# Mutating a minibinder against a DUF1858 protein

The target is a bacterial DUF1858 domain-containing protein.

Target sequence: MQKTESEREEPIHPSMTLLEVVSRYRGSEEVFRRFDEKAGVCLCCKALFDSLETIAVTYHLDLEELLQTLKKWISEKTLWEPDRSA

Starting binder: NNNPDKKISKAEVDEVVRELKKAFRAAKKEVVAAAGGSEKKADRIIDKFLRELDVFKEILYARVDKMSAGHLEDLKKNPDKAKKAMEKEARN

Co-folded model of the target and the binder:
Amino acid sequence: MQKTESEREEPIHPSMTLLEVVSRYRGSEEVFRRFDEKAGVCLCCKALFDSLETIAVTYHLDLEELLQTLKKWISEKTLWEPDRSA
Amino acid sequence: NNNPDKKISKAEVDEVVRELKKAFRAAKKEVVAAAGGSEKKADRIIDKFLRELDVFKEILYARVDKMSAGHLEDLKKNPDKAKKAMEKEARN
């Protein structure tokens, strides 16, 4: 029984880039806009190719808060589109 | 032109995205090297980034009225980061 690196289908990983997150989870860019205030910059403009963990270090954000906010957003989007998920 | 608060157009978004795509394609040799010499793996990675950037372009279109020239300038500073991101994925 061979397993791939996808054996844990986590919706968000710290190594994902901002670009990957917003392209995979369309609409999730609004989460980054909420963090722009804390960061003092437009994250989607300045950090497009940075990983989430690099973003947290660089812009002094709480990585766990960012990850959980993204995970919550994705979960809520899935709930209001159940037919697409089923 | 001298005003970073100047509103931008979809044509200006297109130009920035086109320049980013050019930078992705120009990095192929570096991505191949990071992929252990595998041109096929490098092509898959570059194609993935190109597709992701096309999605991001549509996101920018939807917000063009809320963007400024300063935001586009920040986007133009990404090509080195893009290359490094592709190389990092190629090493995995």

All structures and effects on binding here are computed predictions, not measurements.

## Mutant 1

Q: Is H71D a predicted improvement over the starting binder?

A: No, it is a large step backward. H71, on the binder's third helix, packs against target C42 and C45, while the shorter aspartate reaches only C45. A small, charged side chain probably covers these cysteines less well than a ring.

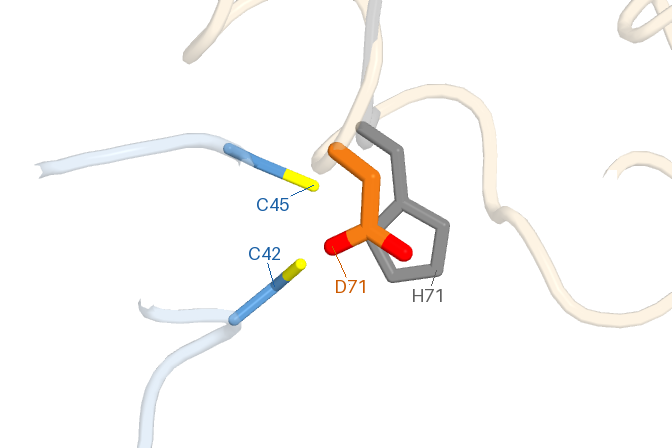
H71D beside target C42 and C45, with the old side chain gray, the new one orange and target residues blue. In every panel, a dashed line is a polar contact in that particular model; the text counts only contacts that most of the models share.

## Mutant 2

Q: Would A82L be expected to bind less well than the running best, still the starting design?

A: Yes, much less well. Both alanine and leucine at this third-helix position contact target F49, but binder E52 loses its packing on target E20. The extra bulk may shift how the binder sits.

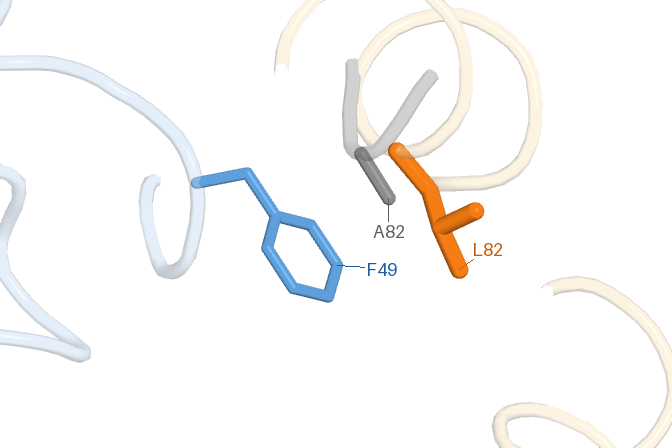
A82L with target F49.

## Mutant 3

Q: What is the predicted outcome of E52K?

A: Severely impaired binding. On the binder's second helix, E52 packs against target L19, E20 and S23, despite sharing E20's negative charge. Lysine keeps L19 and S23 and forms a salt bridge with E20. That looks favorable, so the contacts leave the loss unexplained.

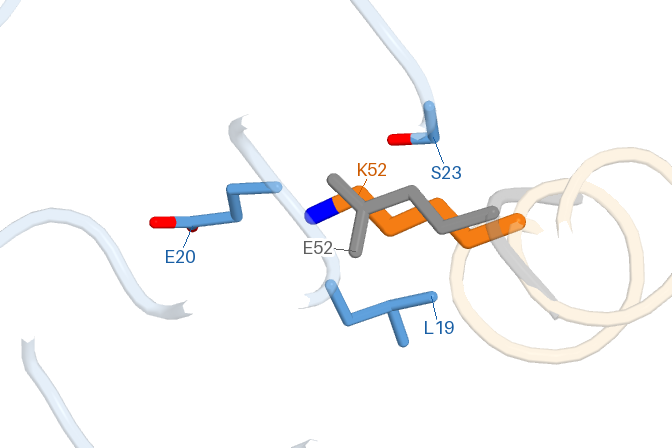
E52K with target L19, E20 and S23.

## Mutant 4

Q: Would K48R with F49Y hurt how the binder sticks?

A: Yes, the pair is predicted to hurt. Both mutations lie on the second helix, where arginine, like lysine, only grazes target E20. Binder F49 packs against the target's own F49, whereas tyrosine just brushes that ring and target L19. Looser aromatic packing may be the cost, though neither mutation is isolated.

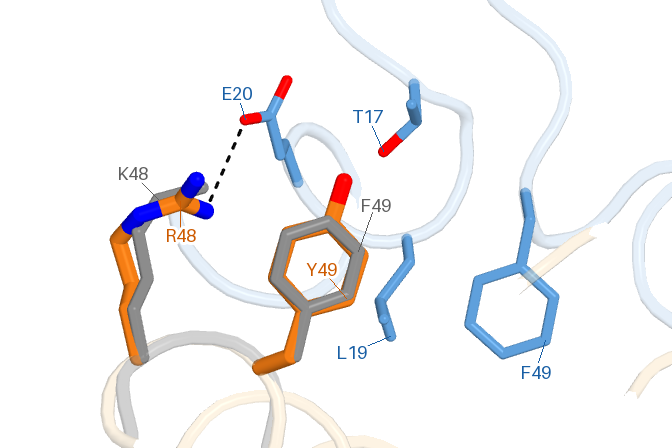
K48R and F49Y with target T17, L19, E20 and F49.

## Mutant 5

Q: Would dropping F49L mean missing a better binder?

A: No, predicted binding declines. Leucine loses the contact with target F49 and only skims target L19. Being hydrophobic is apparently not enough here, and phenylalanine's shape and reach seem to matter.

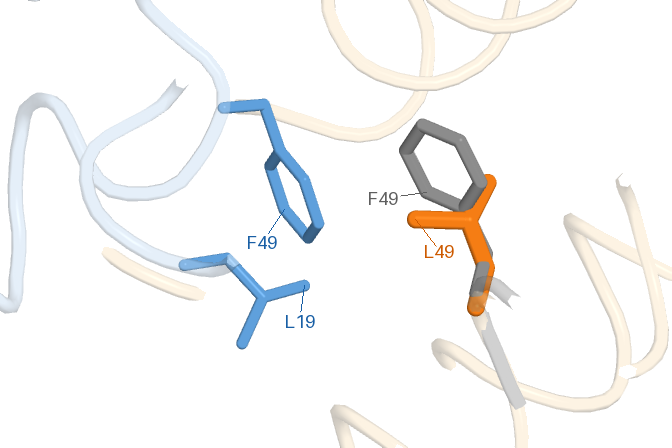
F49L with target L19 and F49.

## Mutant 6

Q: Does K48E sacrifice predicted binding strength?

A: Yes, a great deal. Lysine lightly touches target E20, while glutamate finds no steady partner, and binder E52 also loses contact with E20. Another negative charge may push this stretch of helix away from the target's acid.

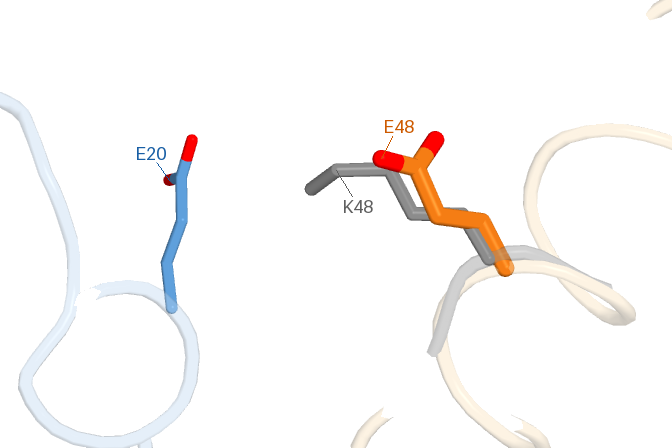
K48E with target E20.

## Mutant 7

Q: Is K6A with N78Q a predicted improvement over the running best?

A: Yes, and the pair carries forward as the new running best. Binder position 6, in a loop, has no steady target contact either way. On the third helix, N78 packs against target F49 and hydrogen-bonds to the backbone of target C45. The longer glutamine keeps both and also bonds to the backbone of target K46. That could explain the gain, but K6A may contribute.

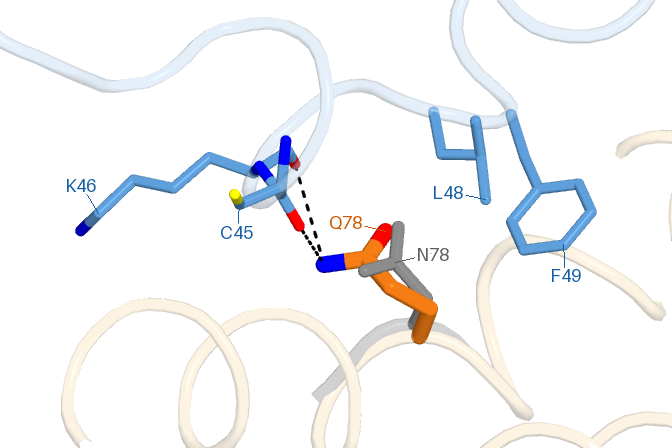
N78Q with target C45, K46, L48 and F49.

## Mutant 8

Q: Would K88R be expected to bind less well than the running best?

A: No, about as well. This third-helix lysine grazes target S51, and arginine adds only glancing contacts with target T17 and F49. A swap that keeps the charge at the interface's edge seems to matter little, and it is not kept.

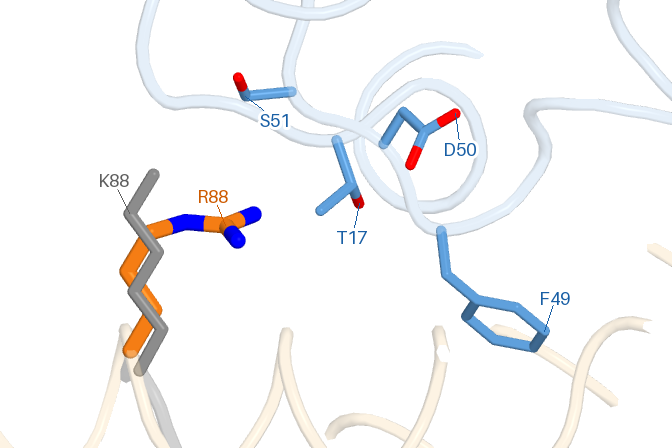
K88R with target T17, F49, D50 and S51.

## Mutant 9

Q: What is the predicted outcome of E52L with L53M?

A: Impaired binding. On the second helix, L52 retains packing on target L19, E20 and S23, removes the like-charge pairing and gains a backbone hydrogen bond to S23. M53 packs against target L19 and F49, where leucine only brushed L19. Binder K66 does approach the similarly charged target R33, but the contacts offer no clear explanation.

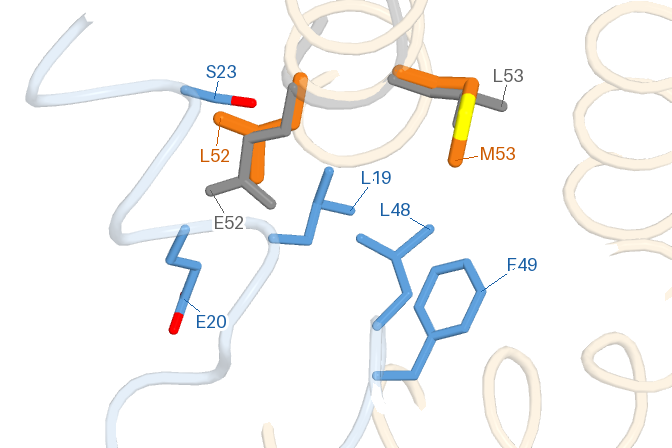
E52L and L53M with target L19, E20, S23, L48 and F49.

## Mutant 10

Q: Would K48F with D74E hurt how the binder sticks?

A: Yes, the pair is predicted to hurt badly. In the running best, K48 forms a salt bridge with target E20, which phenylalanine replaces with simple packing. On the third helix, E74 contacts target C45 and K46 as aspartate did. Binder R63 also stops packing on target R33. Losing the positive charge may matter, but the mutations' effects cannot be separated.

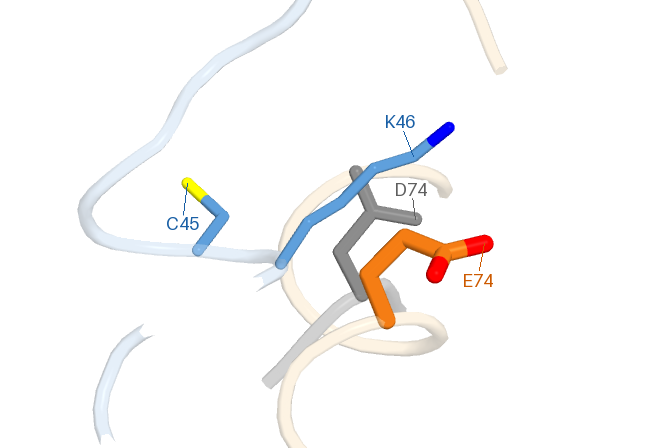
D74E with target C45 and K46.

## Mutant 11

Q: Would dropping F24W with A82N mean missing a better binder?

A: No, predicted binding falls sharply. Position 24, on the binder's first helix, and position 82 both contact target F49 before and after. However, binder Q78 and K81 lose hydrogen bonds to the backbone of target C45 and K46, respectively. Larger side chains around the target's ring may displace the third helix.

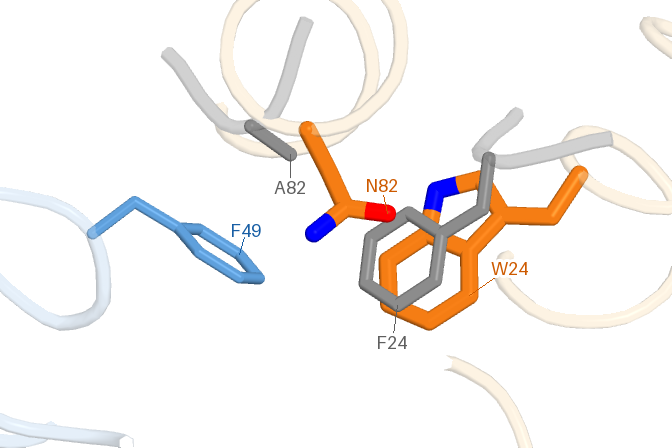
F24W and A82N with target F49.

## Mutant 12

Q: Does L53R with A82L sacrifice predicted binding strength?

A: Yes, heavily. Arginine gives up leucine's light touch on target L19, while L82 still meets target F49. Binder F24 loses target F49, and binder E52 stops packing on target E20 and S23. A82L was already very costly alone, so this says little about L53R.

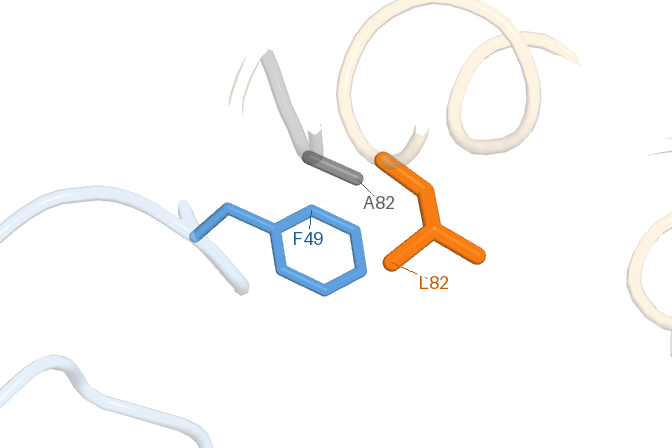
A82L with target F49.

## Mutant 13

Q: Is D5N a predicted improvement over the running best?

A: No, it is on par and is not kept. Neither side chain at this loop position steadily contacts the target. The salt bridge from binder K48 to target E20 disappears, which suggests that the bridge itself is dispensable.

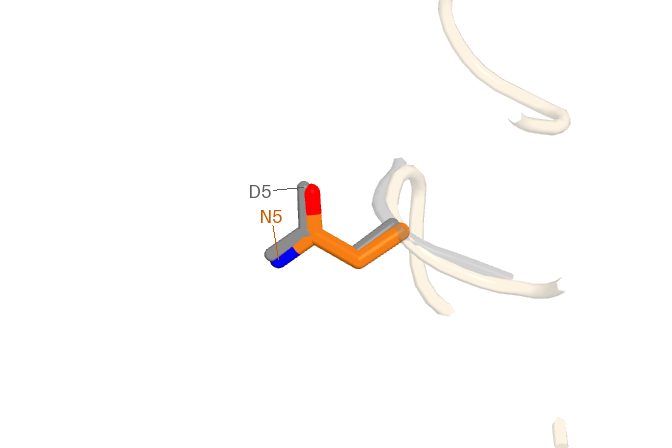
D5N, with no target residue close enough to draw.

## Mutant 14

Q: Would F49Q with I59V be expected to bind less well than the running best?

A: Yes, less well. Glutamine still contacts target F49, but without an aromatic face. Further along the second helix, I59 packs against target V22 and E29. The shorter valine keeps only E29, although binder F56 picks up V22. Either mutation could weaken hydrophobic packing.

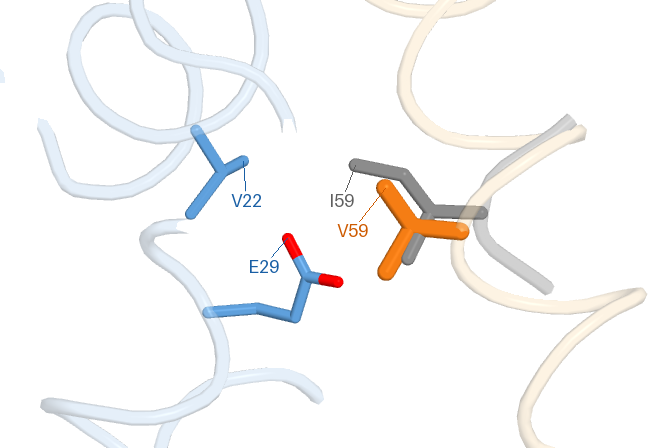
I59V with target V22 and E29.

## Mutant 15

Q: What is the predicted outcome of F56M with Q78K?

A: Greatly impaired binding. On the second helix, F56 packs against target L19, C44 and L48. Methionine keeps only L48 and picks up target F49. K78 loses all steady target contact, including glutamine's hydrogen bonds to the backbone of C45 and K46, and binder K81 loses its own bond to K46. Both the ring and the amide are plausible losses, and neither can be singled out.

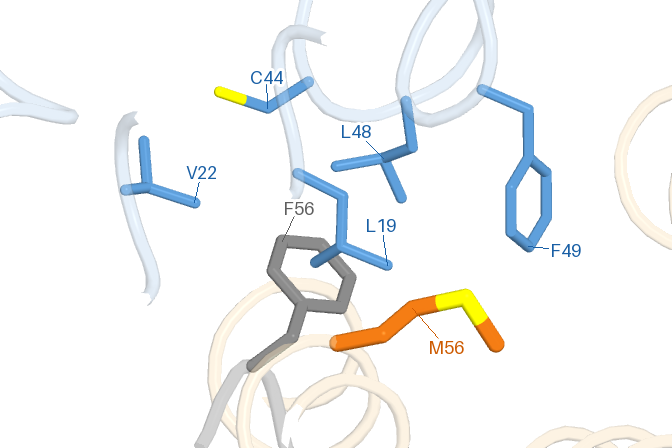
F56M with target L19, V22, C44, L48 and F49.

## Mutant 16

Q: Would A82V hurt how the binder sticks?

A: Yes, it is predicted to hurt a lot. Valine still contacts target F49, but binder F49 loses that ring, and binder Q78 loses its bond to the backbone of target K46. As with leucine and asparagine, the likely lesson is that position 82 has little room beyond alanine.

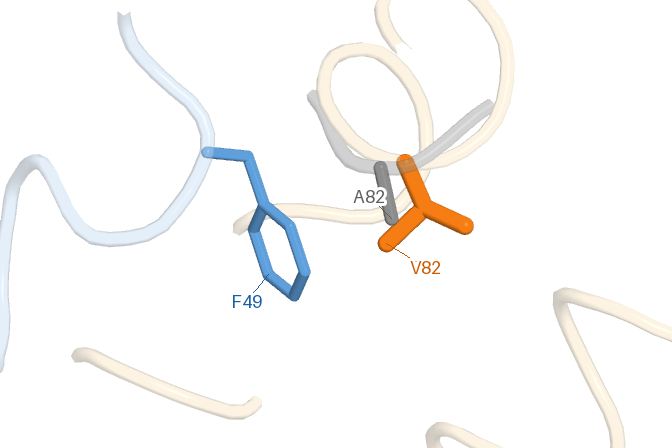
A82V with target F49.

## Mutant 17

Q: Would dropping F24V mean missing a better binder?

A: Yes, it is predicted to bind better and becomes the running best. Valine gives up phenylalanine's packing on target F49, and binder F56 loses target C44. In exchange, binder L53 settles against target L19 and binder K81 against target F49. Removing bulk from the first helix may let the other helices fit more closely.

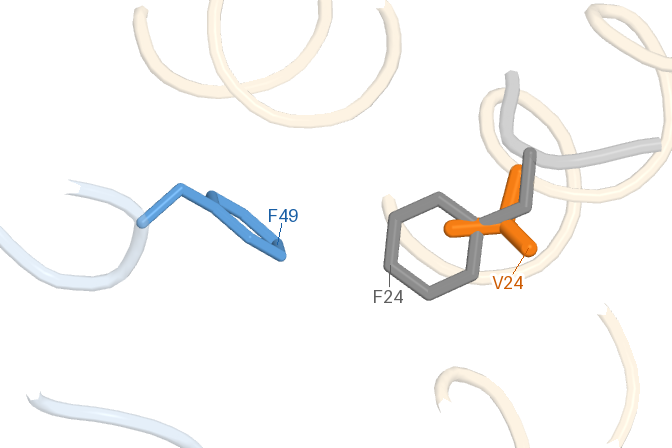
F24V with target F49.

## Mutant 18

Q: Does L53V sacrifice predicted binding strength?

A: No, strength is about the same, and the mutation is not kept. L53 packs against target L19 and F49, while valine only grazes L19. Binder L20 gains contact with target L48 and F49, which may compensate.

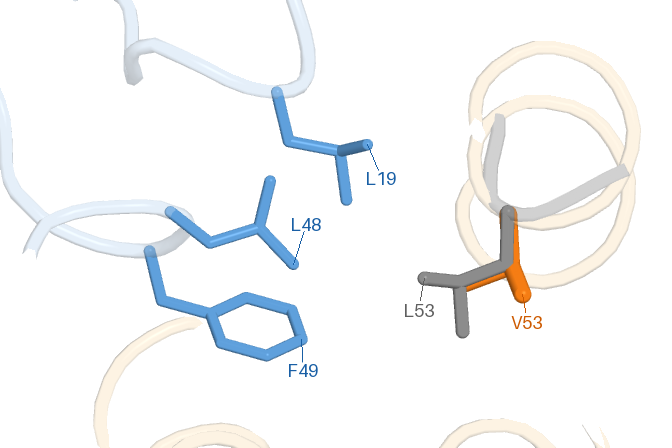
L53V with target L19, L48 and F49.

## What the target wants

The best design overall is mutant 17, which carries K6A, F24V and N78Q and is predicted to bind better than the start.

Final binder: NNNPDAKISKAEVDEVVRELKKAVRAAKKEVVAAAGGSEKKADRIIDKFLRELDVFKEILYARVDKMSAGHLEDLKKQPDKAKKAMEKEARN

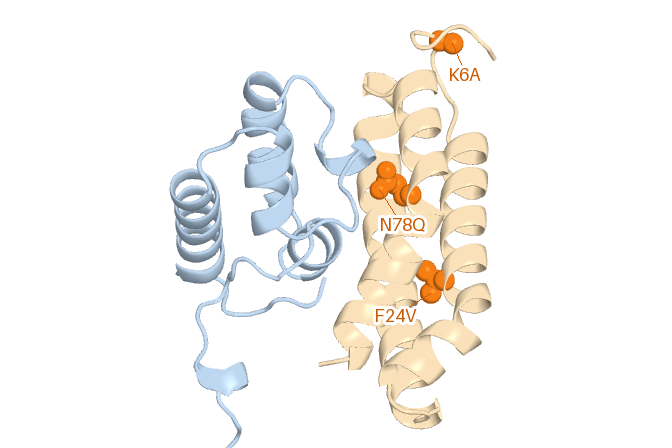
The final complex, with the target pale blue, the binder pale orange and side chains that differ from the start as orange spheres.

The predictions favor a close, uncrowded fit around target F49: phenylalanine at binder position 49, alanine at 82 and valine rather than a large ring at 24. Binder L53, F56 and I59 supply hydrophobic packing across target L19, L48 and V22, with valine tolerated at 53.

On the binder's third helix, they favor histidine at 71 against target C42 and C45, and glutamine at 78 bonding to the backbone of target C45 and K46, though that glutamine arrives together with K6A. Binder D74 and L75 also contact target C45, and binder K81 forms a salt bridge with target D50, but none of these is changed alone.

Near target E20, the predictions favor keeping binder K48 and E52. They argue against reversing either charge, putting aspartate at 71, replacing the binder's F49 or enlarging A82.